Researcher: The target is a Streptomyces response regulator transcription factor, or one domain of it: MRATRYGLPLVERELEVLRGFAHGASYAELAASLYLAQPSVRNYASSAIKKLGAANQTDAVRIAYERGLLGAQPAVVLPGPLVQVLQLVAEGCTNPEIARRLERSEHTVVDQVKEVRRRLGARDRAHAAALAVALRIVRVEVPAGSAVSDAA

The starting minibinder has 83 residues: MSKREEILELVEEIEDLVKSILNSLNDLEFILEKIKEEVKKGDDNEAELRRLLKYFEISVSDIKVYRRQLEEAVRELKRVISR

Predicted complex (target, then binder):
């Protein structure tokens, strides 16, 4: 029996690892909390990414939410101005750069980043960027060589 | 897809499953060492031992899943070879 329509199902350890990534856990934190050696965590992450047809860990978390594997996706409604801020955060821009590009004060950008983090349930700025991509709120281009191949 | 490409895909799937089983067996050994360490402490630590056993059982359950998937992949490989 093969799960050819959706690929092979995830095993519980793979789900545990993806769940940890959804909450911003590092590989080392997962190894400790799940009673796994660190190479095992890497193997479960790699296997889960492959089984879901994901491009990377963040994408795997997004797909897992879409398929109901991680429970209900957070209901995240962001007004257009907050989406604009989040897009630039995900691209690696600093708050002064965001303020210049969006013609907003730095105080406004600081407040908007805080509000975006609150609505996403993000632990920090890096986690907010990862969730933004995982939930398809924003899109970030692959950095190297992407102009050469659309298939990348 | 050619017959040759199908065979190679299935062999790669089997390789991944074998690696997954080995990973799960290593996890079982890792947890058994943790259990032995916990027992040697001599403290009342039932809660920790229950948690360790829970994760041991999860890895055992995963091995059962991998075994079924491996058997199915081998059966499919036989069918493709016989075409």
């Amino acid at each position: 029996m093969r799960a050819t329509r959706y690929g092979l199902p995830l095993v519980e350890r793979e789900l545990e690892v993806l769940r940890g990534f959804a909450h911003g856990a590092s590989y080392a934190e997962l190894a400790a909390s799940l009673y796994l050696a660190q190479p095992s965590v890497r193997n479960y992450a790699s296997s889960a990414i492959k089984k879901l047809g994901a491009a990377n860990q963040t994408d795997a978390v997004r797909i897992a939410y879409e398929r109901g594997l991680l429970g209900a996706q957070p209901a995240v409604v962001l007004p257009g101005p907050l989406v604009q801020v989040l897009q630039l955060v995900a691209e690696g821009c600093t708050n002064p750069e965001i303020a210049r590009r969006l013609e907003r004060s730095e105080h406004t950008v600081v407040d908007q980043v805080k509000e975006v983090r609150r609505r996403l349930g993000a632990r920090d700025r890096a986690h907010a960027a990862a969730l933004a991509v995982a939930l398809r709120i924003v899109r970030v281009e692959v950095p190297a060589g992407s102009a050469v191949s659309d298939a990348a | 897809m050619s017959k040759r490409e199908e065979i190679l895909e299935l062999v790669e799937e089997i390789e991944d499953l074998v690696k997954s089983i080995l990973n799960s067996l290593n996890d079982l050994e890792f947890i058994l060492e943790k259990i032995k360490e916990e027992v040697k402490k001599g403290d009342d630590n039932e809660a920790e031992l229950r948690r360790l056993l829970k994760y041991f059982e999860i890895s055992v359950s995963d091995i059962k899943v991998y075994r079924r998937q491996l058997e199915e992949a081998v059966r499919e490989l036989k069918r493709v070879i016989s075409r």

Where do they meet?

Modeller: Every structure and binding effect here is computed rather than measured. Binder helix 1 lies against the target's Y35–A37 loop and its S40, N43 and Y44. Helix 2 covers target V11–R13 and also reaches target Y35. Residues are the binder's unless I call them the target's.

Researcher: Might the E13→M + L52→M candidate be expected to bind more poorly?

Modeller: No; it should bind better, and becomes the incumbent, the base for further edits. On helix 1, M13 trades a salt bridge to target R2 for contact with target Y6, still touching target L8. Methionine plausibly suits that hydrophobic pair. On helix 2, M52 meets target Y35 as leucine does. Either edit could be responsible.

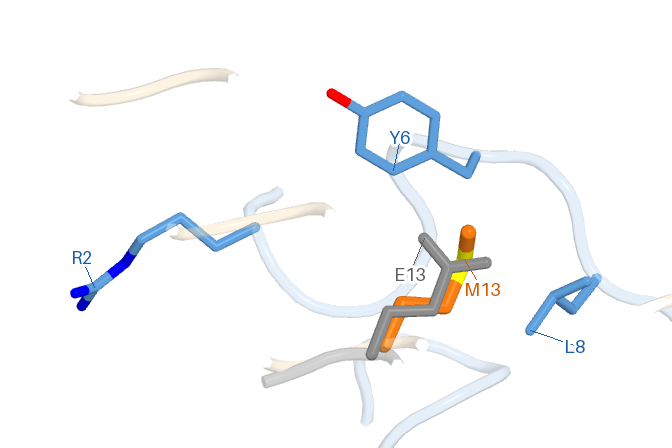
E13→M beside target R2, Y6 and L8, with the old side chain gray, the new orange and target residues blue. Dashes in these pictures mark polar contacts in a single prediction; the description keeps to bonds found in a majority of the models.

Researcher: What's the predicted outcome of N23→L + R51→L + Y55→I + Y66→R?

Modeller: A large reduction in binding, with no reliable placement. In the incumbent, N23 touches target N43, R51 hydrogen-bonds to target S33 and Y35, Y55 lies against target R13 and Y35, and Y66 meets target V11. The damage could come from any of them.

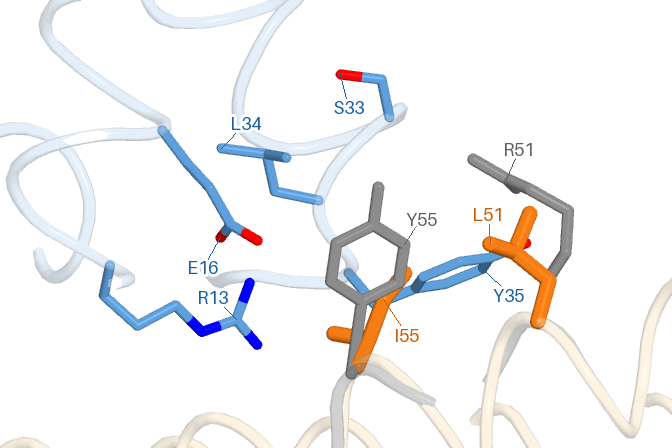
Y55→I + R51→L overlaid on the incumbent's pose, near target R13, S33 and Y35.

Researcher: Characterise the modelled outcome of E6→I + L10→Y + I31→D + E48→V.

Modeller: Severely impaired binding. I31 and E48 both contact target Y35, the latter with a hydrogen bond, and their replacements abandon it. That may outweigh D31's new salt bridge to target R13 and Y10's contact with target A3. Position 6 stays off the interface.

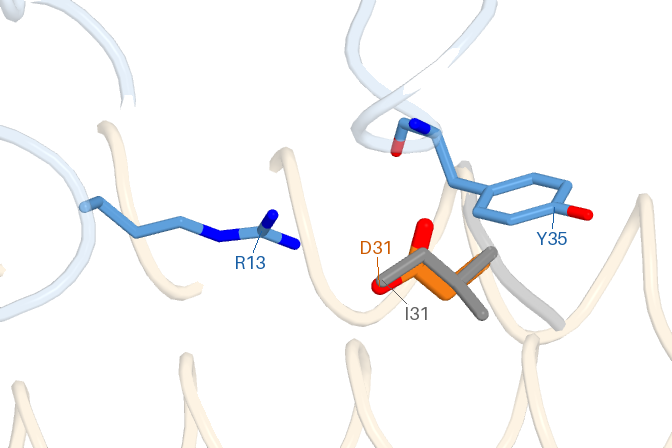
I31→D with target R13 and Y35.

Researcher: Might N23→Q + E72→Q be expected to weaken binding?

Modeller: No; binding should be similar, so the incumbent stays. The longer Q23 adds a hydrogen bond to target N43 and touches target Y44, without evident net benefit. Position 72 has no lasting contact either way.

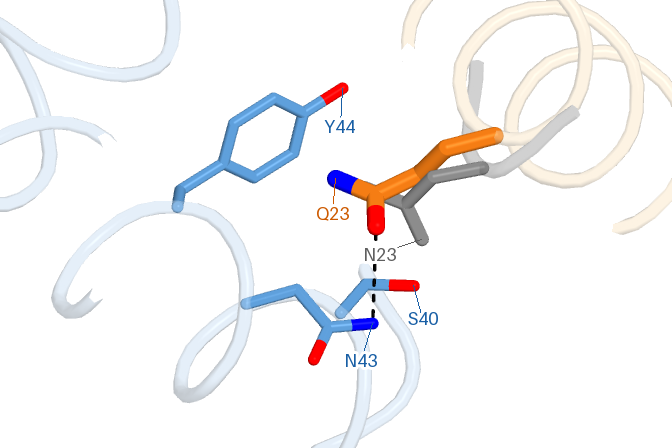
N23→Q with target S40, N43 and Y44.

Researcher: What's the outcome of D16→N + D27→N + Y55→R + D62→K?

Modeller: A large predicted reduction, leaving the docking uncertain. In the incumbent, D27 hydrogen-bonds to target S40 and Y44, and D62 to the backbone of target E12 and R13. Every edit makes the binder more positive, perhaps unwelcome near target R13 and K50.

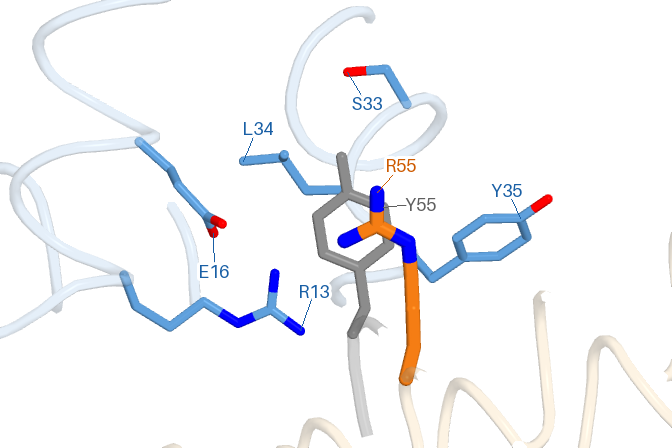
Y55→R with target R13, E16 and Y35.

Researcher: Characterise the outcome of M1→A + E9→Y + D27→E + E48→Q.

Modeller: Greatly impaired predicted binding, with no dependable pose. Glutamate may be too long for D27's hydrogen bonds, and glutamine may disturb E48's bond to target Y35, but neither edit is isolated.

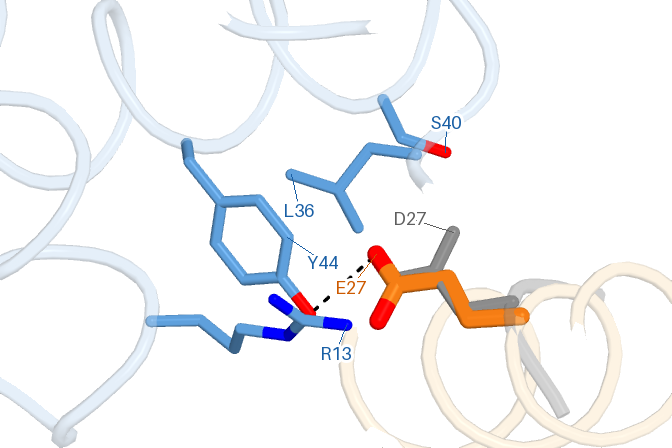
D27→E with target L36, S40 and Y44.

Researcher: Might D16→Q + S59→W bind more poorly?

Modeller: Yes, poorer binding is expected. Q16 loses a faint contact with target K50. W59 replaces serine's hydrogen bond to target R13 with packing against target R13, L34 and L36. That arginine leaves Y55 and I58 for S24 and D27, suggesting the bulky ring displaces it.

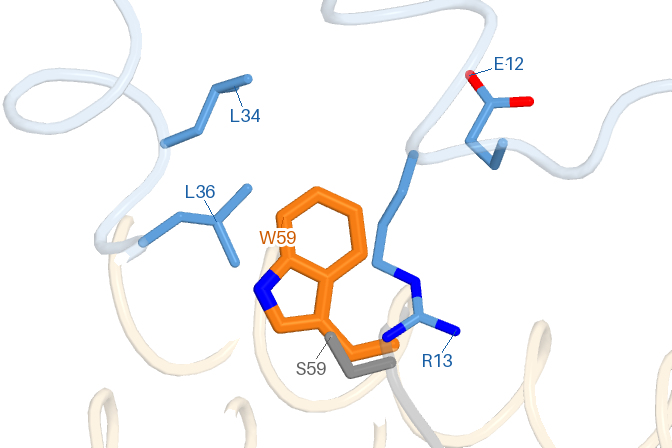
S59→W with target R13, L34 and L36.

Researcher: What's the predicted effect of I31→K + S59→V?

Modeller: A steep reduction, and no trustworthy complex. Lysine puts charge where isoleucine rests against target Y35, while valine lacks the hydroxyl that bonds to target R13. Either could matter.

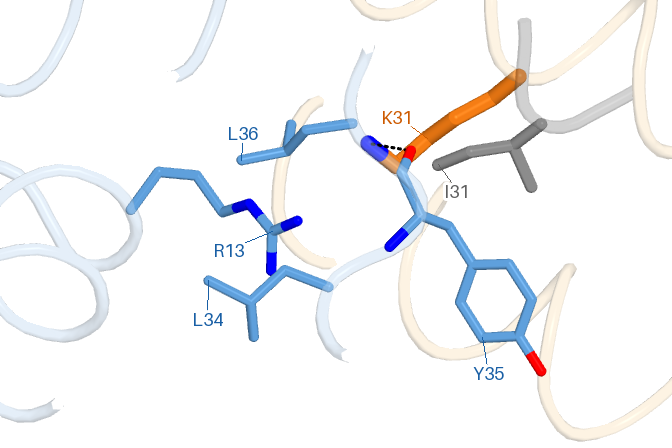
I31→K with target R13 and Y35.

Researcher: Characterise the computed outcome of E6→I + D27→K.

Modeller: Badly impaired binding, with placement unresolved. E6 lies off the interface, so the likelier cause is a long, positive lysine replacing the hydrogen-bond acceptor for target S40 and Y44.

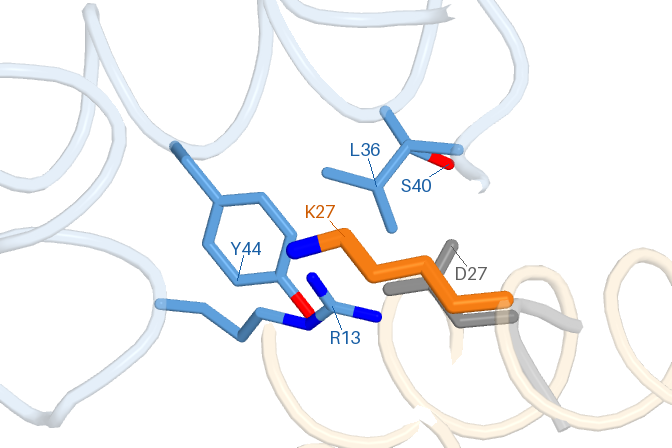
D27→K overlaid on the incumbent's pose, near target R13, S40 and Y44.

Researcher: Might E6→T + E9→D + S59→W + V65→M weaken binding?

Modeller: Yes, weaker binding is expected. W59 again loses the hydrogen bond, and target R13 again leaves Y55 and I58, strengthening the case against bulk there. M65 keeps valine's contact with target V11; T6 and D9 have no steady partners.

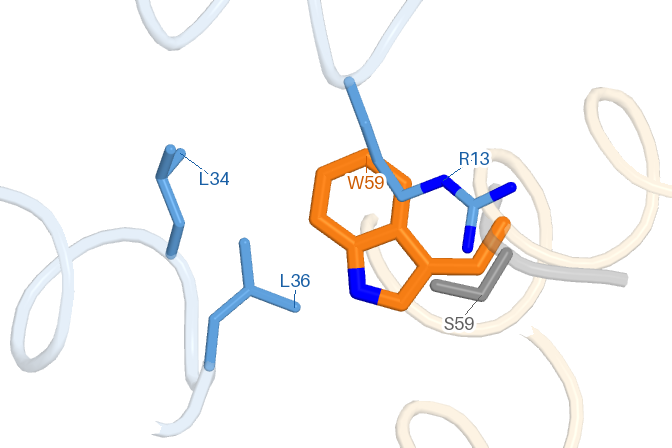
S59→W beside target R13, L34 and L36.

Researcher: What's the outcome of N23→Q + I58→Q + D62→M + Y66→I?

Modeller: A large predicted reduction, although Q23 hydrogen-bonds to target S40 and N43. M62 cannot reproduce aspartate's bonds to the target backbone, Q58 only grazes target R13, and positions 65 and 66 lose target V11. Helix 2 appears to loosen.

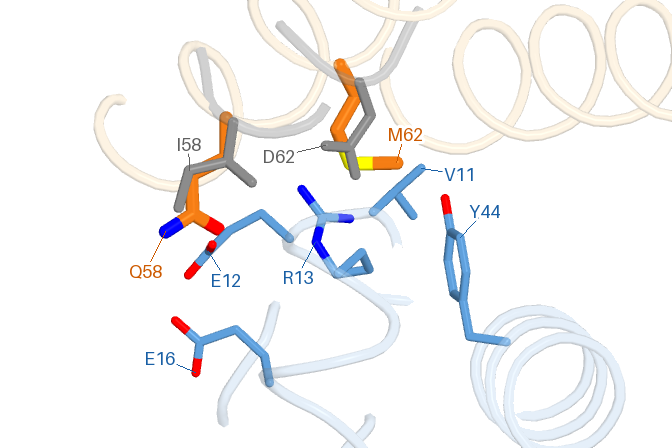
D62→M + I58→Q with target V11, E12 and R13.

Researcher: Characterise the modelled outcome of E9→Y + S24→W.

Modeller: Impaired binding. Position 9 goes from brushing target R5 to meeting target T4, while W24, like serine, hardly reaches target Y44. Despite gains elsewhere, M13 loses target L8 and D62 its packing against target R13, which may explain the decline.

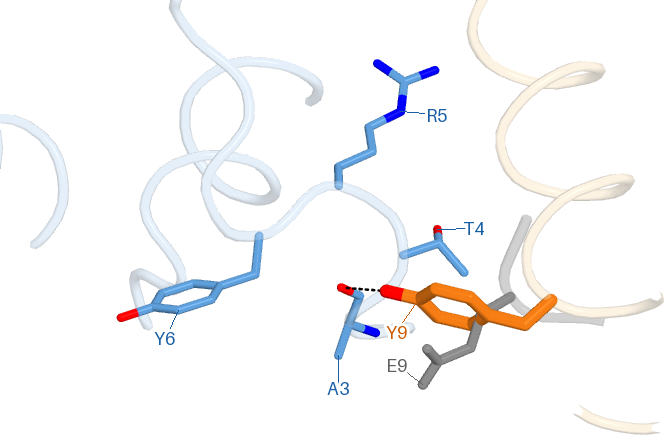
E9→Y with target T4, R5 and Y6.

Researcher: Might N23→Q + E37→K + S59→T + S61→R be expected to bind more poorly?

Modeller: No; this candidate should bind better, and becomes the incumbent. Position 61, previously unengaged, forms a salt bridge with target E12. T59 keeps a hydroxyl bonded to target R13, Q23 gains hydrogen bonds to target S40 and N43, and K37 stays clear. The salt bridge is a plausible contributor, given the earlier neutral result involving Q23, but is not isolated.

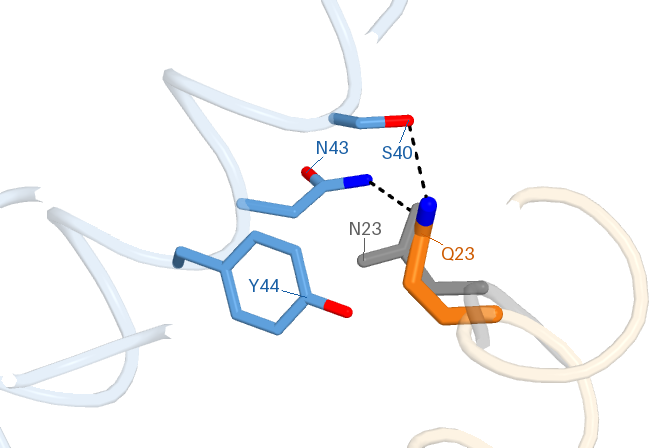
N23→Q beside target S40, N43 and Y44.

Researcher: What's the predicted outcome of E9→P + E48→A + R51→L + Y55→Q?

Modeller: A reduction. Positions 48 and 51 both lose hydrogen bonds to target Y35, and proline may disturb helix 1. Q55 retains tyrosine's neighbours and hydrogen-bonds to target R13, apparently without compensating.

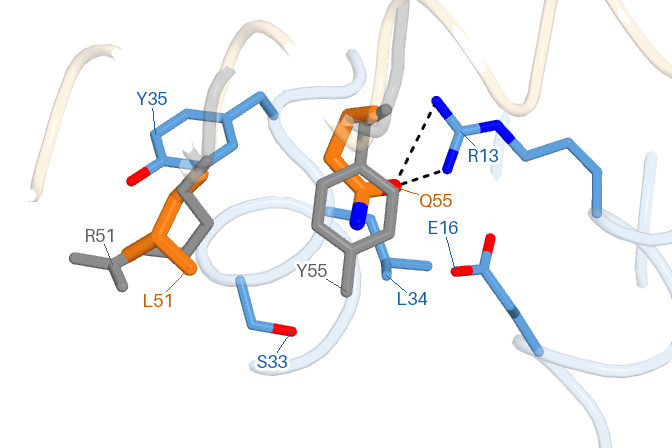
Y55→Q + R51→L with target R13, L34 and Y35.

Researcher: Characterise the computed outcome of V60→A + D62→G.

Modeller: Impaired binding. Position 60 makes no lasting contact, whereas G62 gives up the bonds to the backbone of target E12 and R13. Removing an acid near target E12 seemingly doesn't repay that, and glycine may also destabilise the helix.

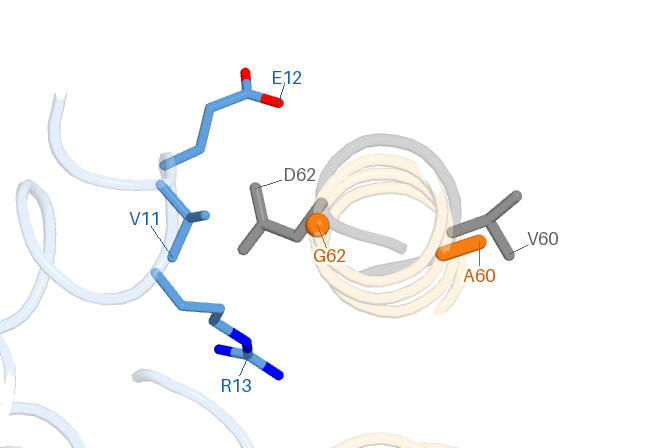
D62→G + V60→A with target V11, E12 and R13.

Researcher: Might the binder edits V11→I + L25→Y weaken binding?

Modeller: No; predicted binding is similar, and the incumbent stays. Neither helix 1 position engages the target, before or after.

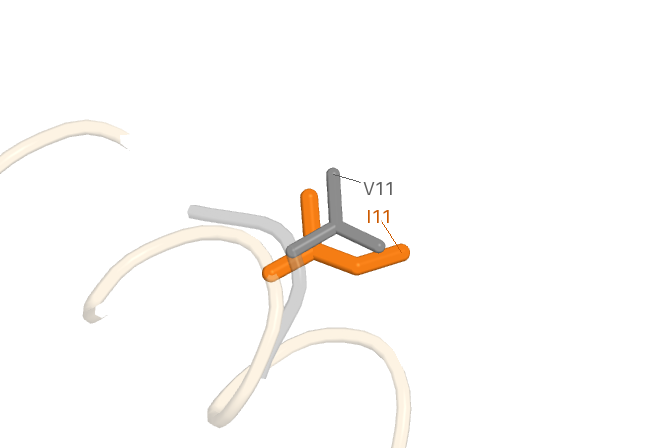
Binder V11→I, with no target residue near enough to draw.

Researcher: What's the outcome of D27→N + Y55→E + D62→E + E76→Q?

Modeller: A large predicted reduction. E62 keeps its charge but trades the backbone bonds for one to target Y44, suggesting length matters. E55 forms a salt bridge with target R13 but sits near the like charge of target E16. N27 retains its hydrogen bonds, and position 76 remains unengaged.

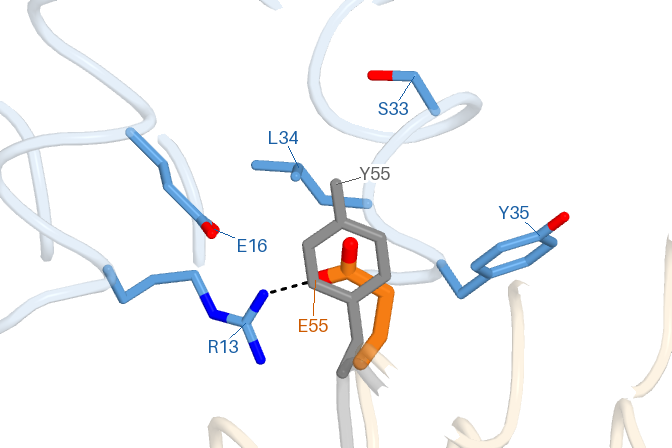
Y55→E with target R13, E16 and Y35.

Researcher: Which design comes out best?

Modeller: The one carrying E13→M + N23→Q + E37→K + L52→M + S59→T + S61→R, predicted to bind far better than the start, with a confidently modelled interface: MSKREEILELVEMIEDLVKSILQSLNDLEFILEKIKKEVKKGDDNEAELRRMLKYFEITVRDIKVYRRQLEEAVRELKRVISR

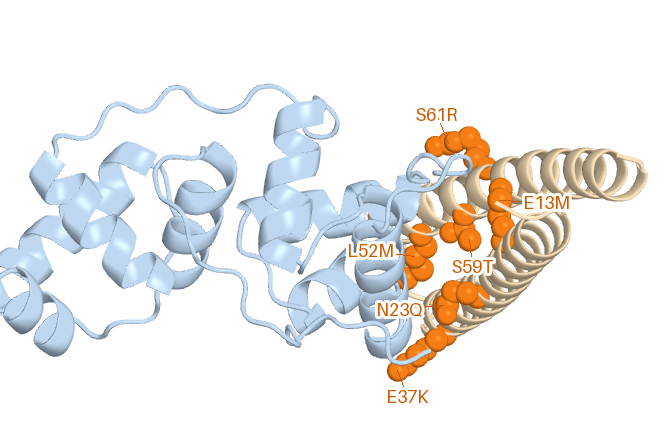
The final complex, target pale blue and binder pale orange, with side chains that differ from the start as orange spheres.

Researcher: What does this target want from a binder?

Modeller: Because edits come in groups, individual preferences are inferences. On helix 2, the predictions favor a short aspartate at 62 for the backbone of target E12 and R13, a small hydroxyl side chain at 59 with Y55 and I58 around target R13, and arginine at 61 for target E12. V65 and Y66 cover target V11.

Around target Y35, they favor hydrophobic F30, M52 and Y55, plus hydrogen bonds from E48 and R51. Helix 1 supplies polar Q23 and D27 for target S40, N43 and Y44, nonpolar M13 for target Y6 and L8, and acidic D16 for target K50.

They disfavor replacing D62, tryptophan at 59, longer or positive side chains at 27, charge at 31, and stripping target Y35 of its hydrogen-bond partners.